Reshaping a nanobody against YbaQ

The starting design is a 119-residue nanobody that sits across the N-terminal loop and neighboring helices of YbaQ, a putative bacterial helix-turn-helix transcriptional regulator. All structures and binding outcomes here are computed, not measured.

Target sequence: MADFNPIHPGEVLLEDFMRPMGLTRYALAKALGVTQVRIGEIVHGKRAISPDTALRLARYFGTSAEFWVNMQAAYELELARSTLGATIADQVSPRAA

Starting nanobody: ELQLVESGGGLVQAGGSLTVSCAASGDIRRILSMGWSRQAPGKERELVAEIRSDGKTYYADTVKGRFTISRDNAKNTLYLQMNSLKPEDTAMYYCAARIPTPNNIAQHWGQGTQVTVSG

This is the structural model for those sequences.
Amino acid sequence: MADFNPIHPGEVLLEDFMRPMGLTRYALAKALGVTQVRIGEIVHGKRAISPDTALRLARYFGTSAEFWVNMQAAYELELARSTLGATIADQVSPRAA
Amino acid sequence: ELQLVESGGGLVQAGGSLTVSCAASGDIRRILSMGWSRQAPGKERELVAEIRSDGKTYYADTVKGRFTISRDNAKNTLYLQMNSLKPEDTAMYYCAARIPTPNNIAQHWGQGTQVTVSG
Repeated sequence: MADFNPIHPGEVLLEDFMRPMGLTRYALAKALGVTQVRIGEIVHGKRAISPDTALRLARYFGTSAEFWVNMQAAYELELARSTLGATIADQVSPRAA
Repeated sequence: ELQLVESGGGLVQAGGSLTVSCAASGDIRRILSMGWSRQAPGKERELVAEIRSDGKTYYADTVKGRFTISRDNAKNTLYLQMNSLKPEDTAMYYCAARIPTPNNIAQHWGQGTQVTVSG
């Protein structure tokens, strides 16, 4: 995973689920019992997929909830590596054996 | 099963141009992104360029303005056009794709194609 830039799970939701199925933000929000604003923010990468949203997506699409949660965690970790990695390496040394 | 096959590598003079290709076959409907990484002798593998399913692209700073990534969805083929090549661009170039698994996103790699820039 370290070779590629982080992918926000909202991009995966929009491009690989909603668009191929013809689902609008409105239709998905209604099906999940959440606001259209929440879906809009997620697909534009402005809102994290919370465990609550992951469970709703998993039930609706037939995925695991882990699929969504793990994508979100991986996105956040890879973003942190690229933005904070050098600072952390400067501040923290590996524990000596 | 997803298969990635690179081609188009070779020897080129500094300042020249070369296009490498990656043909994707098998389970291609689930590809989230494709890209090119390279590895020079004695160096770590580095991401060169990436293209997402929505068409957005990324380029490493070392190749910006010189390299262009593109994808022909009708042929399921990824391209990297490399212009103004430098000896530092000499490396094995690997095609890669990201594909969802039940719990994660996995990377798949081709076997690579060698690009050698003589100067």

Numbering is sequential along each chain, with no antibody scheme. The binder's Leu47, Glu50, Ala96 and Arg98 gather around target Phe4. CDR1 and CDR2 face an acidic helix bearing target Glu11, Glu15 and Asp16, while CDR3 reaches target Phe67, Asn70 and Met71. Each design is built on the best so far, called the reference, and compared with it.

After Y58F/N103Y, predicted binding is on par with that of the starting design. In CDR2, Phe58 rests against target Asn5 as the tyrosine did. In CDR3, Tyr103 gives up the asparagine's hydrogen bond to target Ser64 but keeps its contact with Glu66 and backbone hydrogen bond to Asn70. Binder Leu32 also slips off target Val12. Neither substitution is kept.

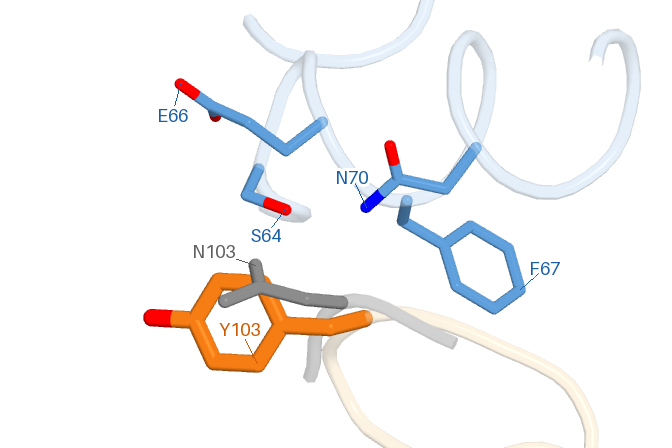
N103Y, with the old side chain in gray, the new one in orange, and target Ser64, Glu66, Phe67 and Asn70 in blue. Only one of the repeated predictions is pictured each time, with dashes for its possible hydrogen bonds; the text follows the consensus of the predictions, so the two can differ.

The L32K/E50R variant's predicted affinity is lower than the reference's. Originally, Leu32 in CDR1 lies against target Val12 and Asp16, and Glu50 in CDR2 touches target Phe4 and hydrogen bonds to the Asn5 backbone. The variant cannot be placed reliably, so its contacts are unknown and neither substitution can be blamed alone. Both are dropped.

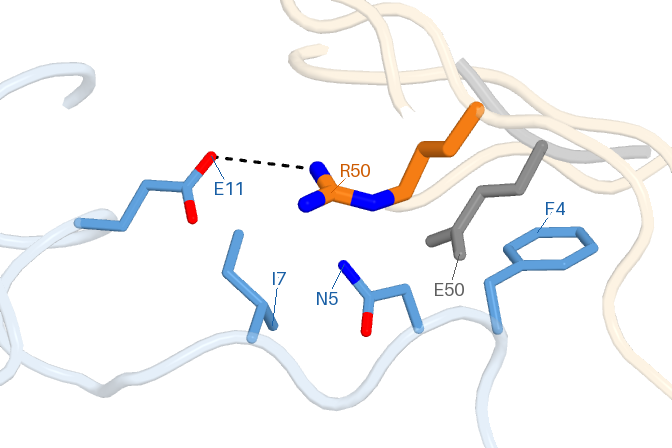
E50R beside target Phe4, Asn5, Ile7 and Glu11.

The T101G variant, set against the reference, is a stronger predicted binder. This CDR3 residue only grazes target Phe67 in either form, so contacts do not explain the gain. Glycine allows backbone angles that threonine resists, which may help the loop settle. This design becomes the reference.

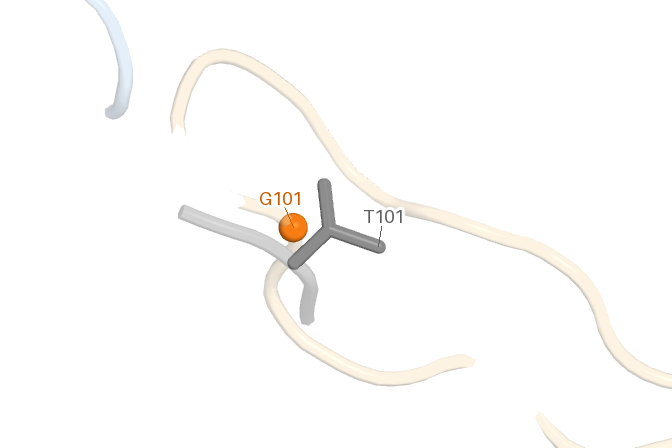
T101G, with no target residue near enough to draw.

Relative to the reference, P100M/N103Y is predicted to favor complex formation. Pro100 in CDR3 meets only target Phe67, whereas the longer, flexible methionine reaches Phe17 too. Tyr103 retains the contacts with target Glu66 and Asn70 and adds packing against Ser64. Better coverage of the two aromatic rings is a plausible cause, since N103Y brought no gain alongside Y58F, but P100M is not tested alone. Both are carried forward.

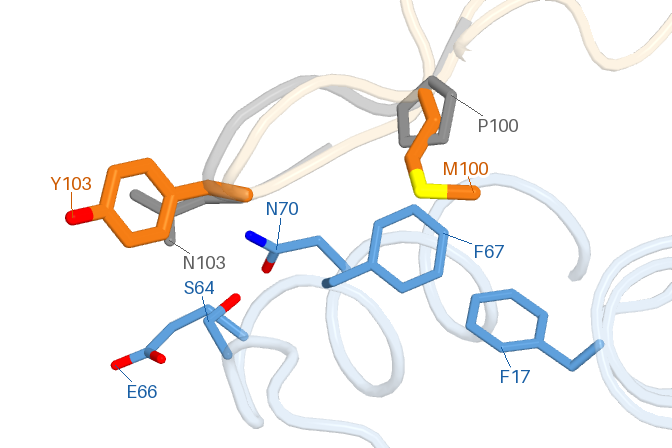
P100M/N103Y among target Phe17, Ser64, Glu66, Phe67 and Asn70.

When D54S is introduced, the predicted complex is tighter. Asp54 in CDR2 holds a negative charge close to target Glu11 and Glu15. Serine keeps the contact with Glu15 without that charge, so relief of repulsion is the likely benefit. Binder Gln107 also gains a hydrogen bond to the backbone of target Asp3. D54S joins the reference.

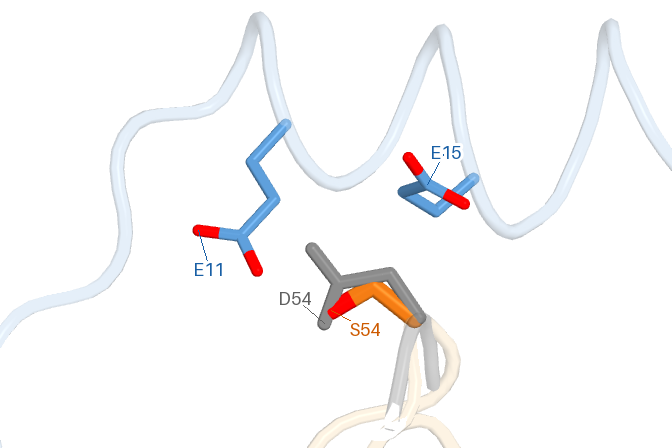
D54S next to target Glu11 and Glu15.

When S54K is modeled, the complex is strongly destabilized. Lysine might seem a natural partner for an acidic helix, yet it only brushes target Glu15 and Pro20 and forms no salt bridge. Binder Arg52 gains a salt bridge to target Asp16 but loses its hydrogen bond to the Pro6 backbone, while binder Leu32 and Ser37 let go of target Val12 and Asp3, respectively. The site appears to suit a small, neutral residue, and Ser54 stays.

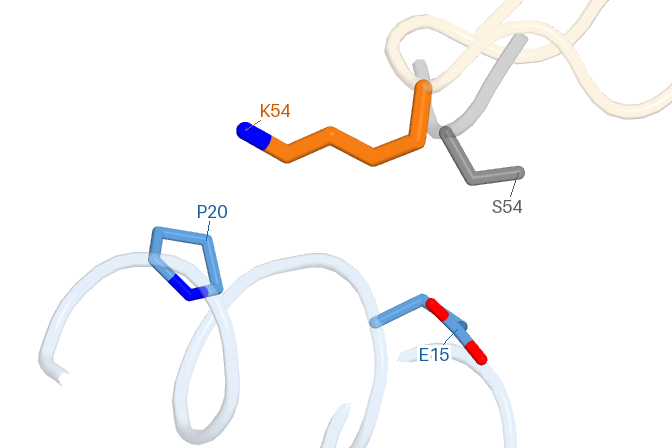
S54K near target Glu15 and Pro20, with the old binder laid onto the new pose.

Computed binding after P102E matches that of the reference. This CDR3 position hydrogen bonds to target Ser64 through its backbone, which glutamate does as proline did, probably explaining why the side chain matters little. Binder Gln107 loses its bond to target Asp3 at no evident cost. Pro102 is retained.

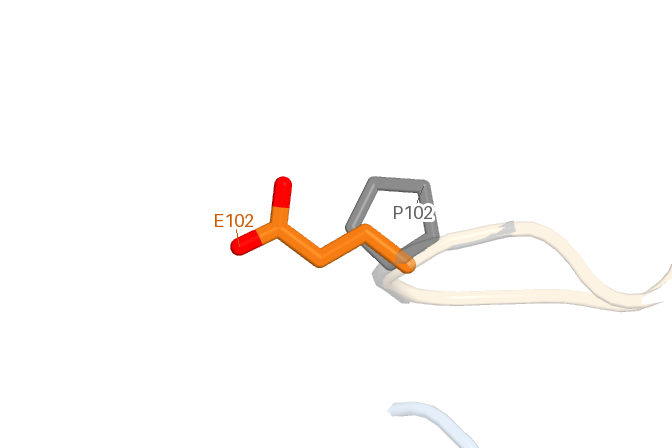
P102E, with no target residue close enough to show.

The expected affinity of the S53I/R98S variant is far lower than the reference's. In CDR2, isoleucine cannot replace the hydrogen bond from Ser53 to target Asp16. In CDR3, Ser98 still touches target Phe4 but lacks arginine's contact with Ile7 and bond to the Asn5 backbone. New bonds from binder Glu50 to target Asn5 evidently do not compensate. Either substitution could be responsible, and both are discarded.

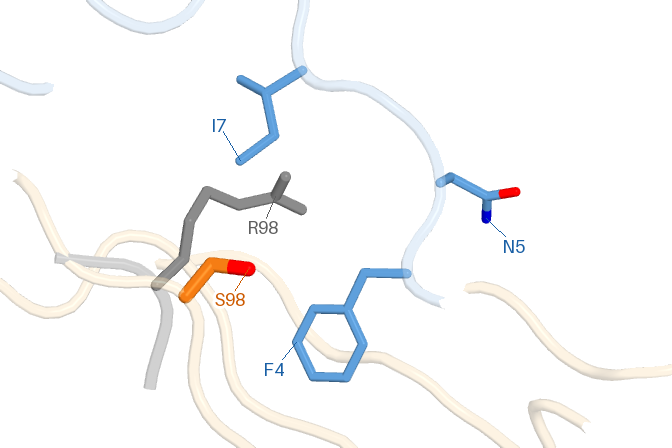
R98S with target Phe4, Asn5 and Ile7.

Set against the reference, M34L/M100Y is a weaker predicted binder. Position 34 in CDR1 hardly reaches target Phe4 either way. Tyr100 keeps target Phe67 but loses Phe17, suggesting that a rigid ring fits less well there than methionine. Binder Arg52 and Lys56 gain salt bridges to target Asp16 and Glu11, respectively, though the Arg52 bond to target Pro6 disappears. The reference stands.

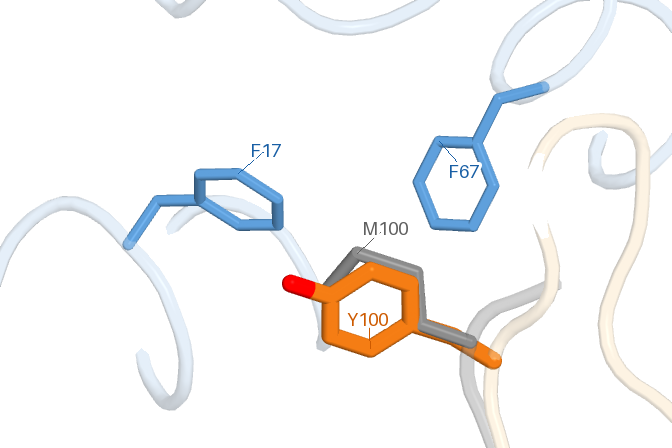
M100Y beside target Phe17 and Phe67.

Relative to the reference, L32R is predicted to strongly disfavor complex formation. Arginine stays against target Asp16 without forming a salt bridge and gives up leucine's contact with Val12. Binder Met100 gains contact with target Asp16, but Leu47, Arg52 and Ser54 lose their respective links to target Asp3, Pro6 and Glu15. A long, charged side chain here seems to disturb the wider interface, and it is not adopted.

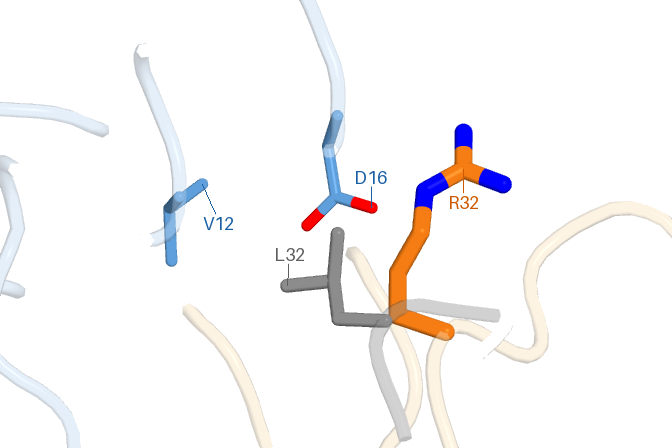
L32R alongside target Val12 and Asp16.

When S33E/M34L is introduced into CDR1, the computed complex is about as tight as before. Glu33 presses against target Phe4, which serine only skimmed, and Leu34 remains peripheral. Binder Glu50 adds hydrogen bonds to target Asn5. The extra contacts bring no net gain, perhaps because partly burying a charge has its own cost. The pair is set aside.

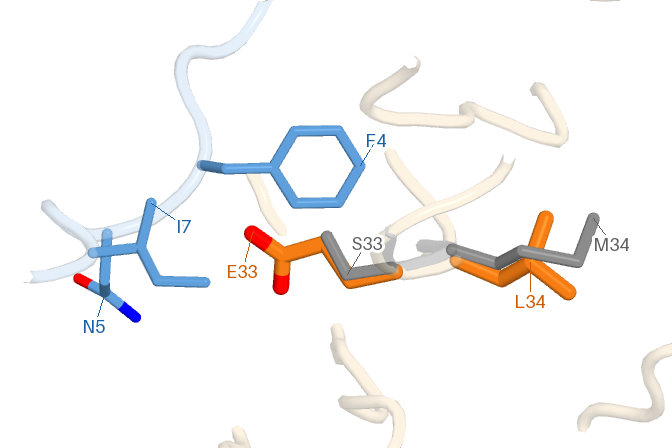
S33E/M34L near target Phe4, Asn5 and Ile7.

When L32V/I105L is modeled, the complex is stabilized. The shorter Val32 keeps target Asp16 and releases Val12, while Leu105 in CDR3 spans target Phe67 and Met71, where isoleucine met only Met71. Binder Glu50 gains hydrogen bonds to target Asn5, binder Asn104 settles against target Asn70, and several contacts with target Asp3 vanish. Leucine's different branching may fit the hydrophobic patch better, though the credit belongs to the pair. This is the new reference.

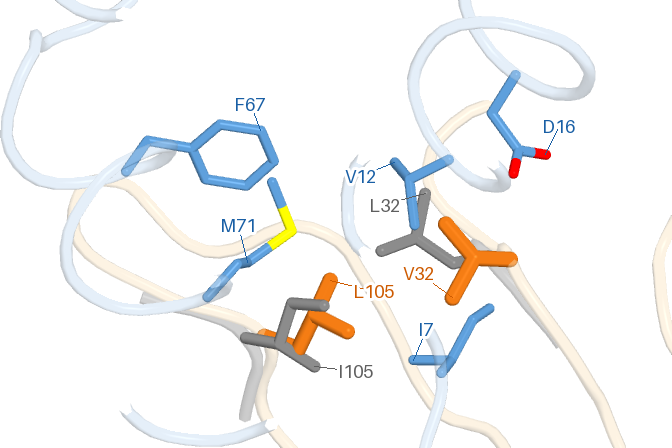
L32V/I105L with target Ile7, Val12, Asp16, Phe67 and Met71.

After Y58F alone, predicted binding is level with that of the reference. Either ring lies against target Asn5, so the tyrosine hydroxyl appears to contribute little. Tyr58 remains.

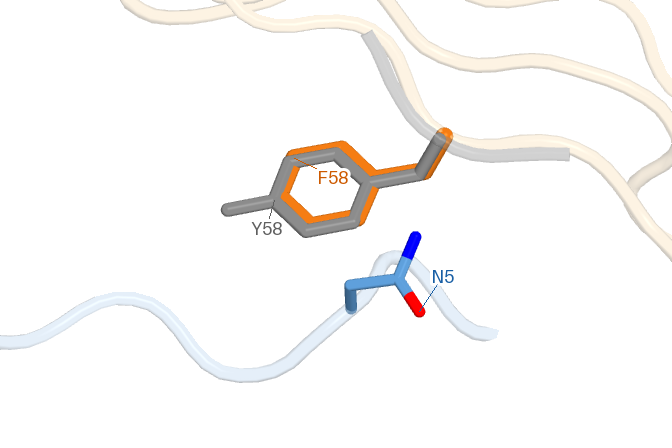
Y58F next to target Asn5.

The R52E variant's computed affinity is far lower than the reference's. Arg52 in CDR2 hydrogen bonds to the backbone of target Asn5 and Pro6, leans on Ile7 and forms a salt bridge with Glu11. Glutamate holds no lasting contact, the binder shifts, and Val32, Glu50 and Asn104 of the binder lose interactions too. A carboxylate cannot donate those hydrogen bonds and probably repels the acidic helix. Arg52 is kept.

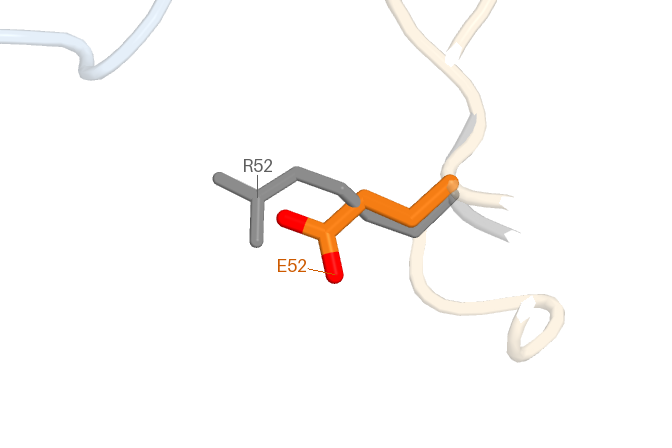
R52E, with the old binder laid onto the new pose and no target residue near enough to draw.

The L105Y variant, set against the reference, is expected to be a weaker binder. Tyrosine keeps target Met71 and reaches Ile7 and Val12, but leaves Phe67; binder Gln107 also picks up target Met1. Touching more residues need not mean fitting better, and the bulky, polar-tipped ring may suit this patch less well than an aliphatic chain. Leu105 stays.

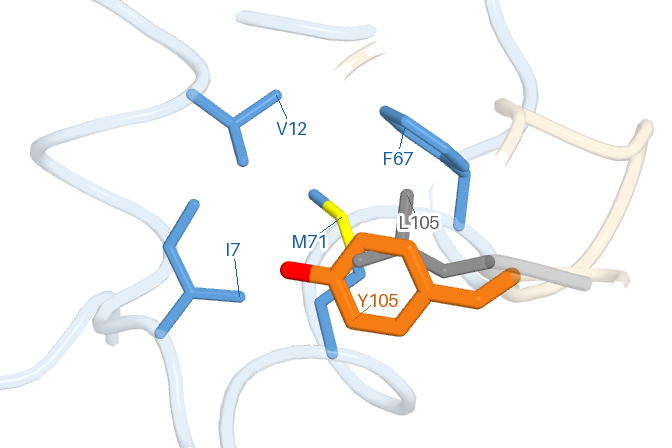
L105Y among target Ile7, Val12, Phe67 and Met71.

Relative to the reference, N104G is predicted to leave complex formation essentially unaffected. Glycine in this CDR3 position loses the asparagine's contact with target Asn70, and binder Tyr103 and Leu105 ease away from target Ser64 and Phe67, respectively. The contacts do not explain why these losses are tolerated. The substitution is not kept.

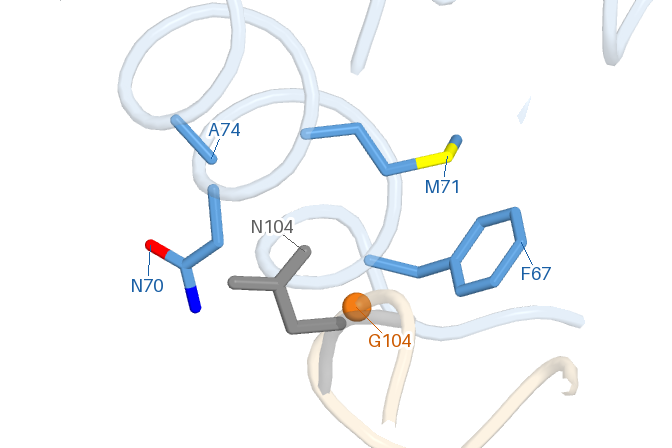
N104G near target Phe67, Asn70, Met71 and Ala74.

When P102E is introduced into the current reference, the predicted complex is again little different. The backbone hydrogen bond to target Ser64 persists, supporting the idea that this position works through its main chain. Proline remains.

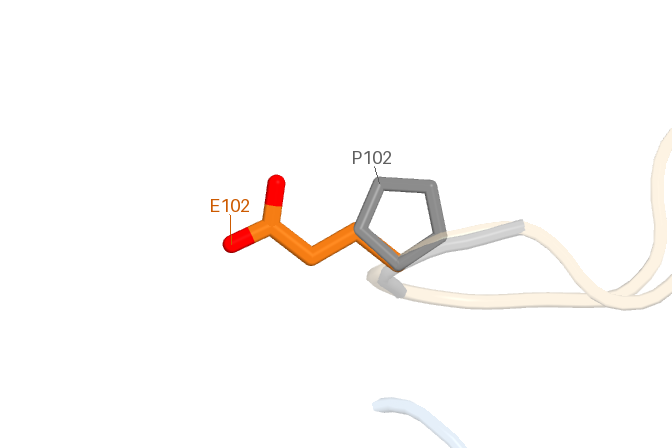
P102E, with no target residue within drawing range.

When G35Q is modeled, the stability of the complex is about the same. Glycine at this CDR1 position scarcely meets target Phe4, while glutamine lies against it and hydrogen bonds to the Asp3 backbone. Binder Arg45 and Trp109 gain contacts in the same loop, but binder Leu47 and Glu50 lose target Phe4, and Glu50 loses its bond to the target Asn5 backbone. It looks like an even trade, and the reference is unchanged.

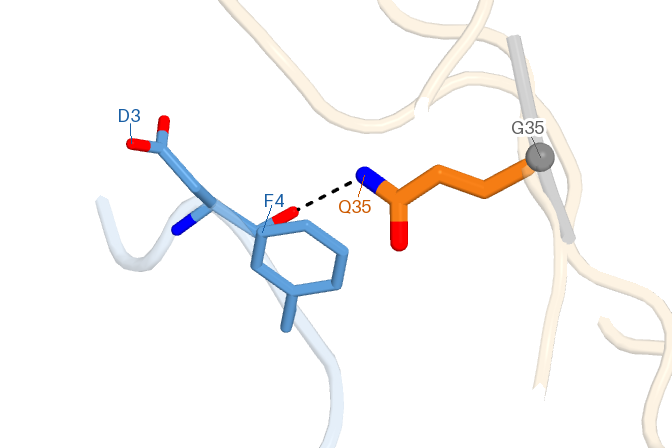
G35Q beside target Asp3 and Phe4.

The best design overall carries L32V/D54S/P100M/T101G/N103Y/I105L. It is predicted to bind far better than the start, and its interface is modeled with confidence.

Final nanobody: ELQLVESGGGLVQAGGSLTVSCAASGDIRRIVSMGWSRQAPGKERELVAEIRSSGKTYYADTVKGRFTISRDNAKNTLYLQMNSLKPEDTAMYYCAARIMGPYNLAQHWGQGTQVTVSG

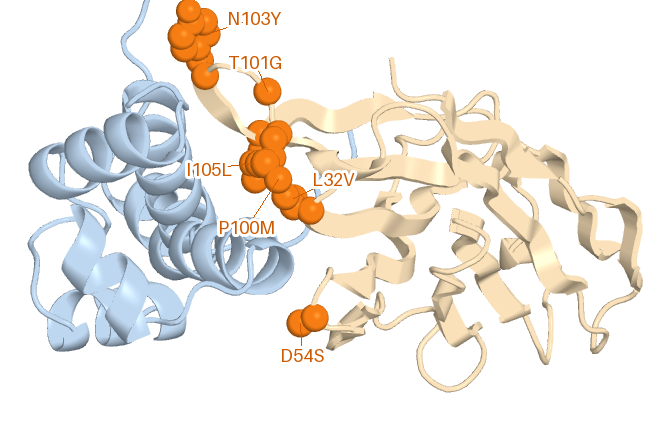
The whole final complex, with the target in pale blue, the binder in pale orange and side chains that differ from the start as orange spheres.

Against YbaQ, the predictions favor a binder that grips the N-terminal loop, with Leu47, Glu50, Ala96 and Arg98 around target Phe4, and arginines at 52 and 98 donating hydrogen bonds to the target backbone. The evidence is clearest for Arg52, which also pairs with target Glu11; every design seen to lose its bond to target Pro6 fares worse. Over target Phe17, Phe67 and Met71, they favor nonaromatic hydrophobic side chains, Met100 and Leu105, with glycine at 101. Tyr103 accompanies these without a demonstrated benefit of its own, and binder positions 58, 102 and 104 tolerate the changes tried.

Facing the acidic helix, the predictions favor modest, uncharged binder residues: valine or leucine at 32, a hydrogen-bonding serine at 53 and serine at 54. They argue against negative charge at 52 or 54, tyrosine at 105 and probably at 100, and long, positive side chains at 32 or 54, however complementary those charges look on paper.